# Variants of a nanobody against the tcpP carrier domain

The target was the carrier domain of the nonribosomal peptide synthetase tcpP from Claviceps purpurea. The modelled site spanned helices and adjoining loops and offered both hydrophobic and polar side chains. All structures and all shifts in binding were computed, and none was checked by experiment.

Target sequence: ATADTKLSALMNTMSEALTIPAQMIRPELSFTDVGGNSLLAIKMLSALRQKGLSLSMSSLFLLPTISEISNHIIEFD

Starting nanobody (VHH) sequence: DVQLVESGGGLVQPGGSLRLSCAASGFTSSIRAMGWFRQAPGKEREFIGSIHVGTGPTFYAVSEKGRFTISRDNSKNTLYLQMNSLRPEDTAVYYCAAVALIRGRYDLYWGQGTLVTVSS

Computed backbone of the complex, before any changes:
Amino acid sequence: ATADTKLSALMNTMSEALTIPAQMIRPELSFTDVGGNSLLAIKMLSALRQKGLSLSMSSLFLLPTISEISNHIIEFD
Amino acid sequence: DVQLVESGGGLVQPGGSLRLSCAASGFTSSIRAMGWFRQAPGKEREFIGSIHVGTGPTFYAVSEKGRFTISRDNSKNTLYLQMNSLRPEDTAVYYCAAVALIRGRYDLYWGQGTLVTVSS
Repeated sequence: ATADTKLSALMNTMSEALTIPAQMIRPELSFTDVGGNSLLAIKMLSALRQKGLSLSMSSLFLLPTISEISNHIIEFD
Repeated sequence: DVQLVESGGGLVQPGGSLRLSCAASGFTSSIRAMGWFRQAPGKEREFIGSIHVGTGPTFYAVSEKGRFTISRDNSKNTLYLQMNSLRPEDTAVYYCAAVALIRGRYDLYWGQGTLVTVSS
């Protein structure tokens, strides 16, 4: 998958898991800027895993932007 | 590089308190965020809370509301975790993590962990 594909998957999964409009999720914002919390993070990481994408809780909470978080997504079979 | 060393773990009775420290060294001016995680035997590593360096807020896992407090001493590059009302299920290895921006890249760093055992 390309970098754009990982970013798009992350943003779409955030929109679904946090129940917010896609236009509110901009790449320069952090997970907490868009209203993320630890319970929603578990839901979101599970949804990413169902798409074959792995992301750690540490990346989600410690990286400064959604764009940078997407760079730490790892594909798996 | 950033090096993280946790300390302050040990054996404590249920209901007790413990304060963990995470000393950062190396390229500490590059640290942008720090956090605490823990891993109990047979379980996945669990997020406890984080703090953004500078003016950012402290963020806590919902399950740890009210018992744990994260703070940071910027002058000593040390992250703290104050744990109160400890329970046997808090028994775990506690890890410090940091994100640093070095040469235009964000990298994650981990400490070796410090063991906390809550048992009577």

Numbering is sequential along each chain and follows no antibody scheme. Initially, binder framework residues Phe37, Phe47 and Trp110 covered target Met57, Ser58 and Phe61, while the CDR3 loop reached target Leu62, Leu63, Pro64 and Glu68. Each trial changed binder residues in the baseline, meaning the best design so far.

Trial 1. Ser50→Met/Ala97→Leu enlarged residues in CDR2 and CDR3 that grazed target Leu62, with Ser50 also near target Phe61. In the prediction, the change seemed to hurt greatly. No reliable pose emerged, possibly because the larger side chains left too little room for Leu62.

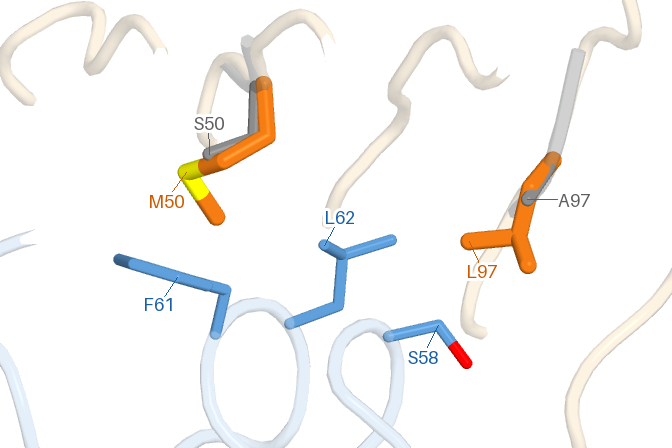
Ser50→Met/Ala97→Leu near target Ser58, Phe61 and Leu62, with old side chains gray, new ones orange and target residues blue. These views use one predicted model apiece and draw its polar contacts as dashes; the discussion ignores those that don't recur across predictions.

Trial 2. Met34→Leu/Gly35→Phe/Ala97→Phe altered two CDR1 residues and one in CDR3, all in light contact with target Leu62. The change was expected to weaken the complex severely. The binder could not be placed with confidence, and the added rings may have crowded this space.

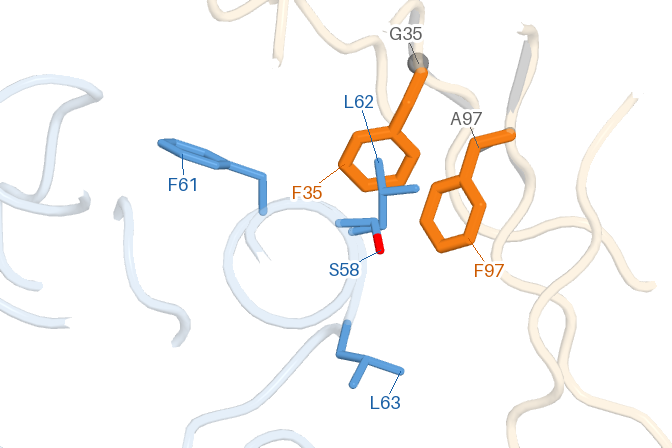
Gly35→Phe/Ala97→Phe overlaid on the baseline pose near target Phe61, Leu62 and Leu63.

Trial 3. Phe59→Glu/Val99→Met/Tyr106→Val replaced a CDR2 ring lying on target Thr32 and CDR3 residues covering target Leu62, Leu63, Pro64 and Glu68. It was expected to weaken binding sharply. No dependable pose was available, so lost aromatic packing was only a possible cause.

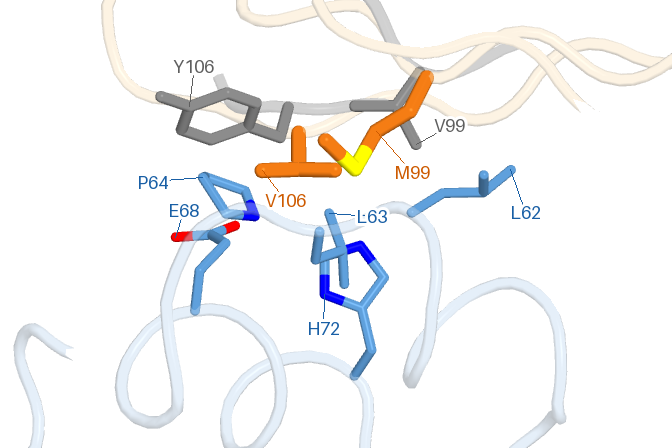
Val99→Met/Tyr106→Val overlaid on the baseline pose near target Leu62, Leu63, Pro64 and Glu68.

Trial 4. Ala33→Phe/Gly35→Arg/Tyr106→Asn changed two CDR1 residues beside target Leu62 and the tyrosine on target Leu63, Pro64 and Glu68. Predicted affinity trailed that of the baseline by a wide margin, so the starting design remained. The pose was uncertain, perhaps again because of bulk near Leu62.

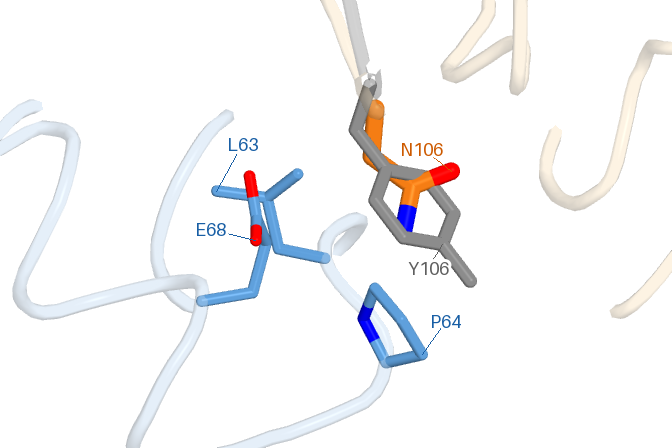
Tyr106→Asn overlaid on the baseline pose near target Leu63, Pro64 and Glu68.

Trial 5. His52→Arg/Leu108→Asn replaced a CDR2 histidine without persistent contacts and a CDR3 leucine resting on target Ser58. Versus the baseline, the variant was predicted to be much the stronger binder, and it became the new baseline. Asn108 hydrogen-bonded to target Ser59, while Arg52 only brushed target Ser30, Leu63 and Pro64. Framework contacts also rearranged, with binder Phe37 trading target Ser58 for Phe61. An amide plausibly suited the target's serines better than leucine did, although neither change was tested alone.

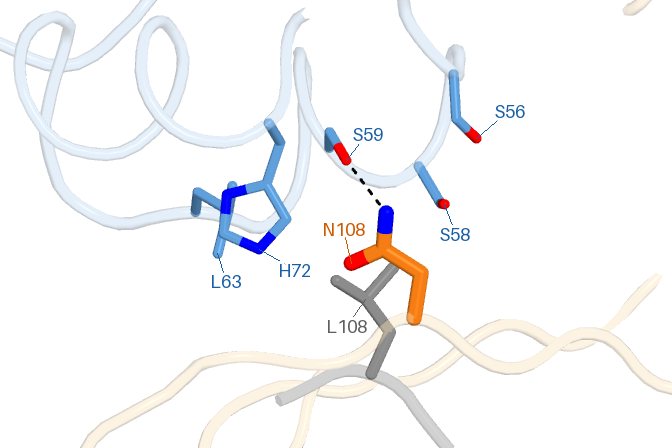
Leu108→Asn near target Ser56, Ser58 and Ser59.

Trial 6. Val99→Ala/Tyr106→Asp/Asn108→Gln altered CDR3. Val99 had touched target Leu62 and Leu63, Tyr106 had covered target Leu63, Pro64 and Glu68 with a backbone hydrogen bond to His72, and Asn108 had bonded to target Ser59. The change seemed to help predicted binding and was carried forward as the baseline. In a shifted pose, Asp106 hydrogen-bonded to target Ser56, Ser59 and His72. Ala99 fitted against target Ser58, Ser59 and Leu62, while Gln108 lay on target Ser56 and bonded to the Ser58 backbone. The carboxylate probably suited this cluster of hydrogen-bond donors, and alanine may have allowed a closer approach.

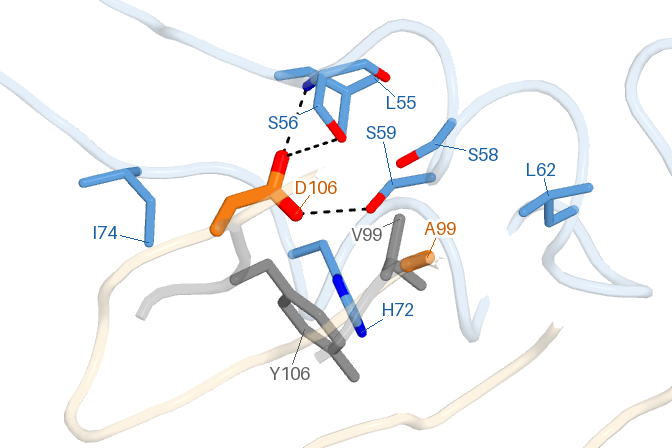
Val99→Ala/Tyr106→Asp near target Ser56, Ser59, Leu62 and His72, with the old binder overlaid on the new pose.

Trial 7. Arg52→Ala/Phe59→Tyr/Ala99→Val changed an arginine now salt-bridged to target Glu68, a ring on target Ser30 and Leu62 through Pro64, and the alanine against target Ser58, Ser59 and Leu62. It was expected to weaken binding and was not kept. The salt bridge disappeared, Tyr59 retained only target Ser30 and Pro64, and binder Ala98 lost its backbone bond to target Ser58. These losses apparently outweighed a new salt bridge from binder Arg32 to target Glu68.

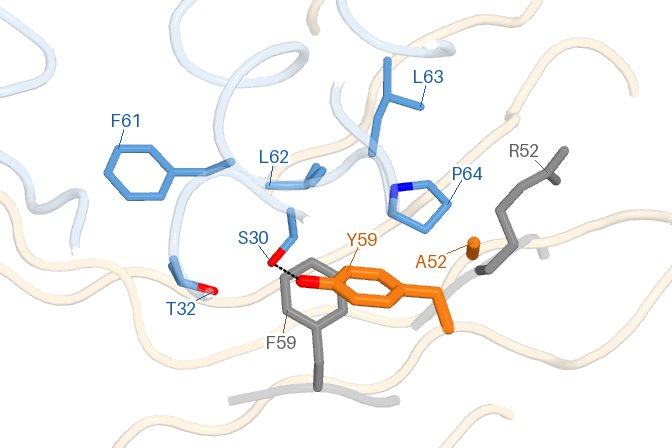
Arg52→Ala/Phe59→Tyr near target Ser30, Leu62 and Pro64, with the old binder overlaid.

Trial 8. Ala33→Ile/Gly35→Val/Ala97→Val put branched side chains at three small CDR1 and CDR3 positions around target Leu62. The change was expected to weaken binding greatly. No credible pose formed, which suggested that space mattered more here than added hydrophobic surface.

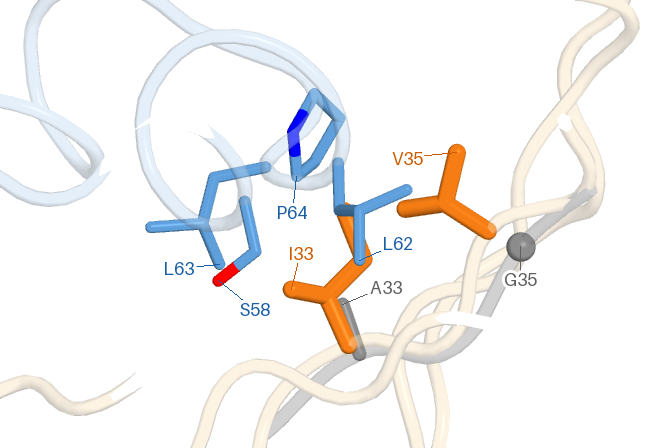
Ala33→Ile/Gly35→Val overlaid on the baseline pose near target Leu62 and Leu63.

Trial 9. Phe59→His/Asp107→Tyr/Gln108→Tyr replaced the ring on target Leu62 through Pro64 and two CDR3 residues beside target Ser56 and Ser58. Computed affinity fell far below that of the baseline. The pose moved, and Tyr108 hydrogen-bonded to target Ser59, but His59 and Tyr107 found no lasting partner. Binder Phe47 and Ser50 both lost target Leu62, a likely part of the cost.

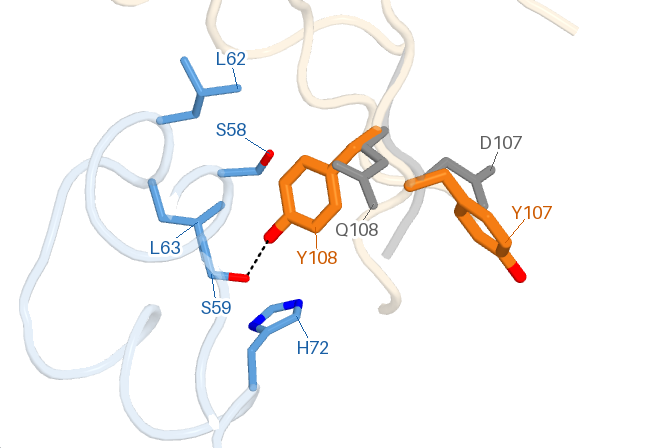
Asp107→Tyr/Gln108→Tyr near target Ser58, Ser59 and His72, with the old binder overlaid.

Trial 10. Pro57→Ser/Asp106→Tyr changed a CDR2 proline without stable contacts and the aspartate bonded to target Ser56, Ser59 and His72. The variant was predicted to bind about as well as the baseline, which was retained. The pose shifted, and Tyr106 lay on target Leu63, Pro64 and Glu68, as it had at the start. Ring packing may have compensated for the lost hydrogen bonds.

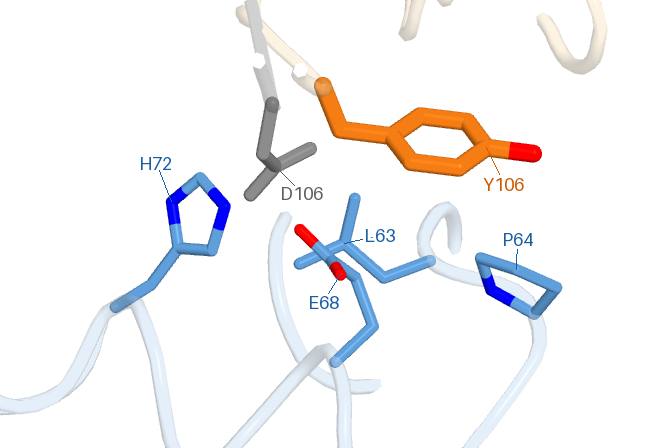
Asp106→Tyr near target Leu63, Pro64 and Glu68, with the old binder overlaid.

Trial 11. Ser50→Thr/Ala99→Lys altered a serine hydrogen-bonded to the target Leu62 backbone and the alanine facing target Ser58, Ser59 and Leu62. The change seemed to hurt modelled binding badly. Lys99 added contacts with target Leu63 and His72 and bonded to Ser59, but Thr50 lacked the backbone bond. That loss, or the cost of confining a long charged side chain, could have outweighed the additions.

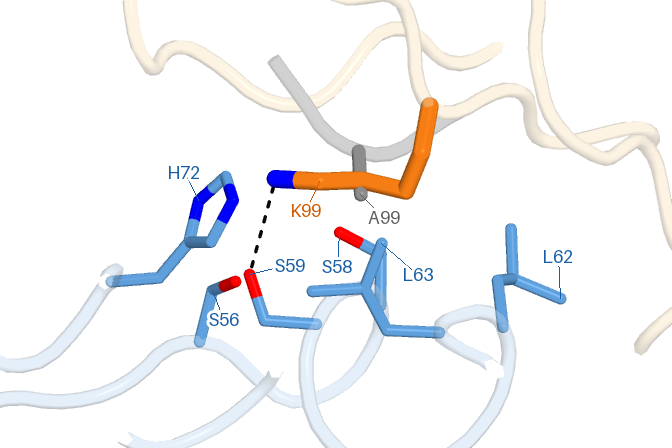
Ala99→Lys near target Ser59, Leu62, Leu63 and His72.

Trial 12. Ala99→His/Asp106→Ser replaced the alanine against target Ser58, Ser59 and Leu62 and the aspartate bridging target Ser56, Ser59 and His72. It was expected to weaken the complex markedly. No trustworthy pose resulted. Histidine may have been too large, and serine too short to replace the carboxylate.

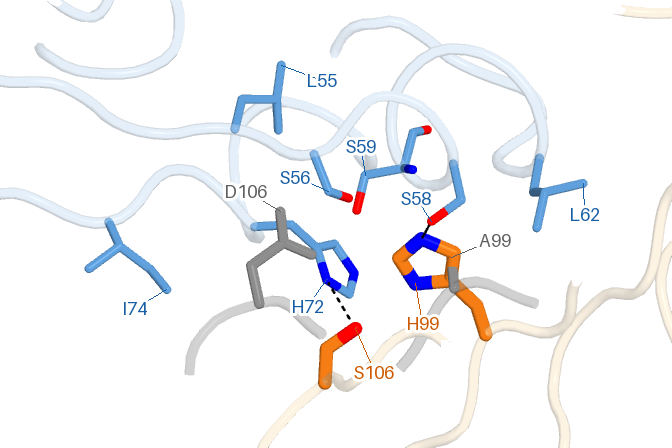
Ala99→His/Asp106→Ser near target Ser56, Ser59, Leu62 and His72.

Trial 13. Phe59→Val/Leu101→Ile/Arg105→Glu changed the ring on target Ser30 and Leu62 through Pro64, a CDR3 leucine on target His72 and a CDR3 arginine grazing target Ile74. It was expected to weaken binding. Ile101 still touched His72, Glu105 had no regular partner, and Val59 reached only Pro64. The smaller reach of valine was a plausible cause, though it was not isolated.

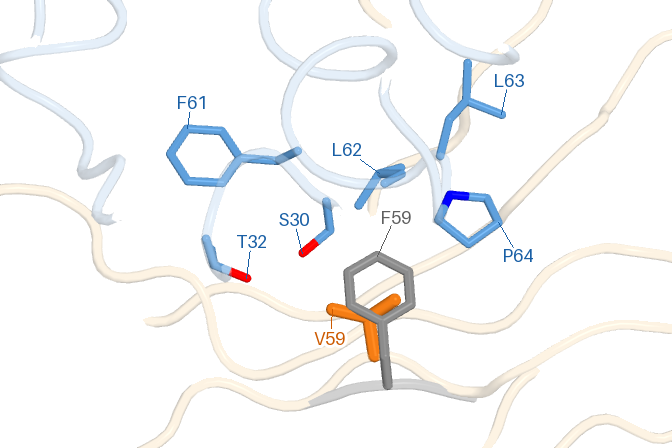
Phe59→Val near target Ser30, Leu62, Leu63 and Pro64.

Trial 14. Phe59→Tyr/Asp106→Thr/Gln108→Tyr altered the same CDR2 ring and two residues hydrogen-bonded to the target's serine-rich stretch. Predicted affinity trailed far behind that of the baseline. The pose was too uncertain for contacts to explain the result.

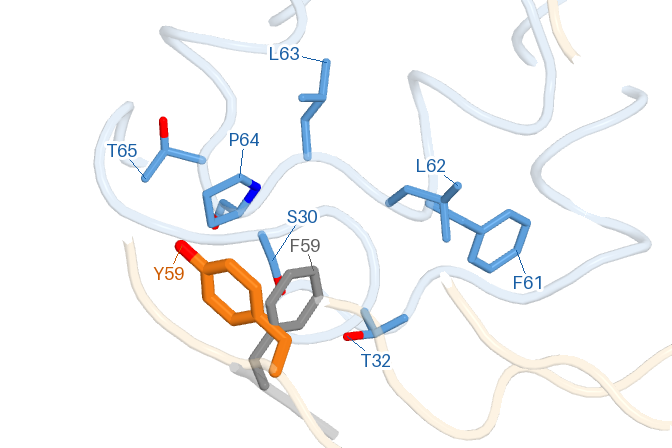
Phe59→Tyr overlaid on the baseline pose near target Ser30, Leu62 and Pro64.

Trial 15. Phe59→Arg/Gln108→Gly replaced the ring on target Leu62 through Pro64 and the glutamine bonded to the target Ser58 backbone. Versus the baseline, the variant was modelled as a roughly equal binder, and it was not adopted. Arg59 hydrogen-bonded to target Thr32 and the backbone of Phe61, Leu62 and Leu63 while still touching Pro64. Gly108 made only faint contact. Arginine donates hydrogen bonds readily to backbone carbonyls, which may have offset the losses.

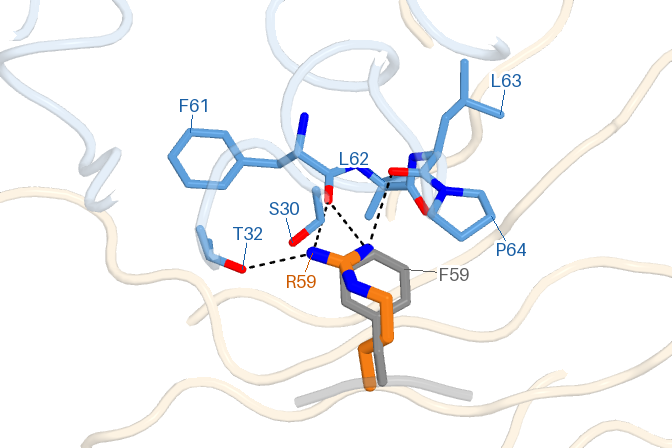
Phe59→Arg near target Thr32, Phe61, Leu62 and Leu63.

Trial 16. Arg105→Ile/Gln108→Leu put hydrophobic residues in place of the arginine near target Ile74 and the glutamine on target Ser56 and Ser58. The change seemed to hurt computed binding severely. The pose shifted, Leu108 settled on target Phe61 and Leu62, and Ile105 made no lasting contact. Binder Ala33 and Phe37 lost Leu62 and Phe61, respectively, so the new leucine may have competed for that patch.

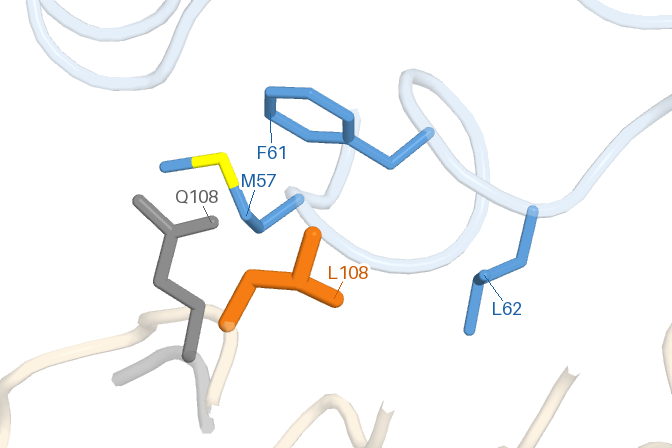
Gln108→Leu near target Met57, Phe61 and Leu62, with the old binder overlaid.

Trial 17. Ala33→Met/Ala99→Gln lengthened two side chains that sat against target Leu62. It was expected to weaken the complex greatly. The binder had no reliable placement, consistent with crowding at either position.

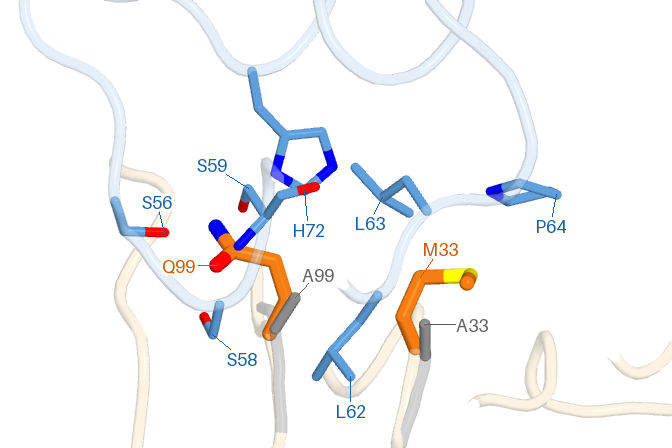
Ala33→Met/Ala99→Gln overlaid on the baseline pose near target Ser58, Ser59 and Leu62.

Trial 18. Ala99→Val/Asp106→Ala changed the alanine on target Ser58, Ser59 and Leu62 and the aspartate bonded to target Ser56, Ser59 and His72. It was expected to weaken binding sharply. Val99 gained target Leu63, but Ala106 made no stable contact, and binder Ala98 lost its bond to target Ser58, as in trial 7. Unlike tyrosine, alanine at 106 apparently offered nothing in exchange for the hydrogen bonds.

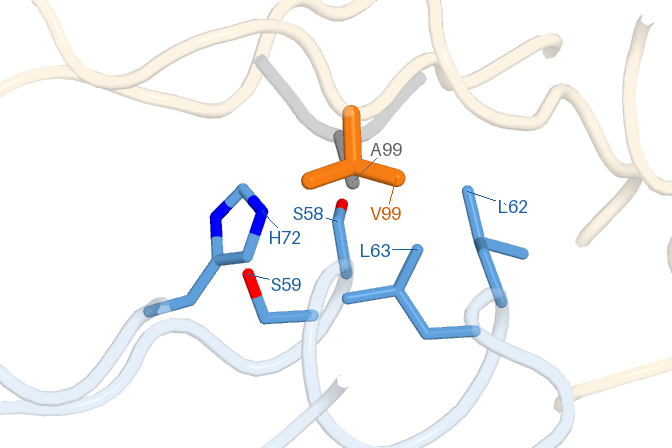
Ala99→Val near target Ser58, Ser59, Leu62 and Leu63.

Trial 19. Ala100→His/Leu101→Tyr/Asp107→Gln altered two CDR3 residues beside target His72 and one skimming target Ser56 and Ser58. Predicted affinity roughly equalled that of the baseline, which was kept. Tyr101 covered target His72 and Ile74, while His100 and Gln107 made little or no contact. These positions probably lay at a tolerant edge of the interface.

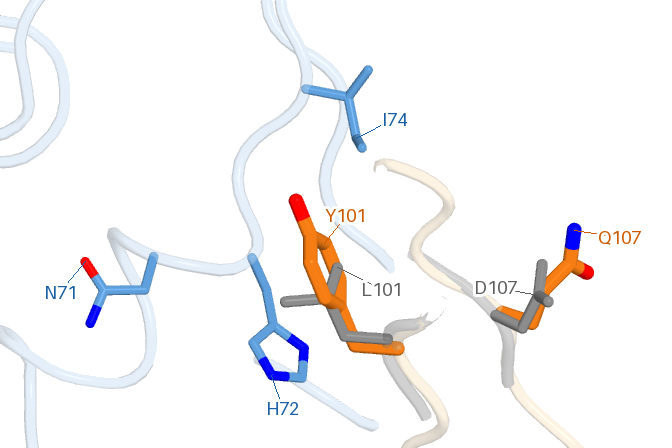
Leu101→Tyr/Asp107→Gln near target Asn71, His72 and Ile74.

The best design overall came from trial 6. It carried His52→Arg/Val99→Ala/Tyr106→Asp/Leu108→Gln relative to the start and was predicted to bind far better, with a confidently modelled interface.

Final sequence: DVQLVESGGGLVQPGGSLRLSCAASGFTSSIRAMGWFRQAPGKEREFIGSIRVGTGPTFYAVSEKGRFTISRDNSKNTLYLQMNSLRPEDTAVYYCAAAALIRGRDDQYWGQGTLVTVSS

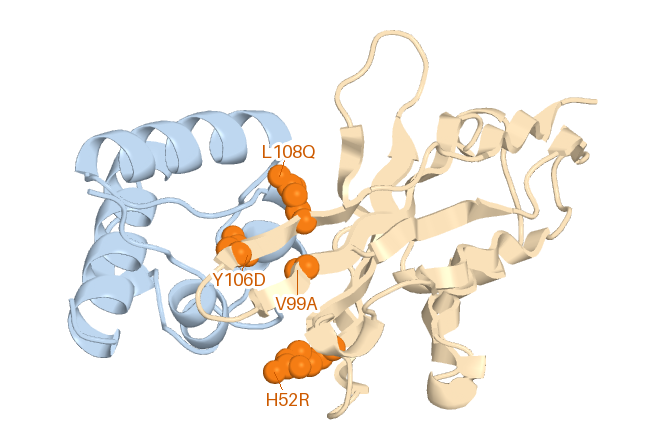
The final complex, with the target pale blue, the binder pale orange and side chains that differ from the start as orange spheres.

The predictions favored a close fit around target Phe61 and Leu62, formed by binder Phe37 and Phe47, small residues at 33, 35, 97 and 99, and Ser50 bonded to the Leu62 backbone. Opposite target Ser56, Ser58, Ser59 and His72, they favored hydrogen bonding from binder Asp106, Gln108 and the Ala98 backbone. Binder Phe59 covered the target loop around Pro64, and Arg52 supplied a positive charge for target Glu68. Variants containing Tyr106, Arg59 with Gly108, or the trial 19 changes at 100, 101 and 107 were predicted to do about as well.

The predictions disfavored variants with added bulk at binder positions 33, 35, 50, 97 or 99, small neutral residues at 106, leucine or tyrosine at 108, or glutamate, histidine, valine or tyrosine at 59. Every trial combined changes, so these preferences were inferred from recurring patterns.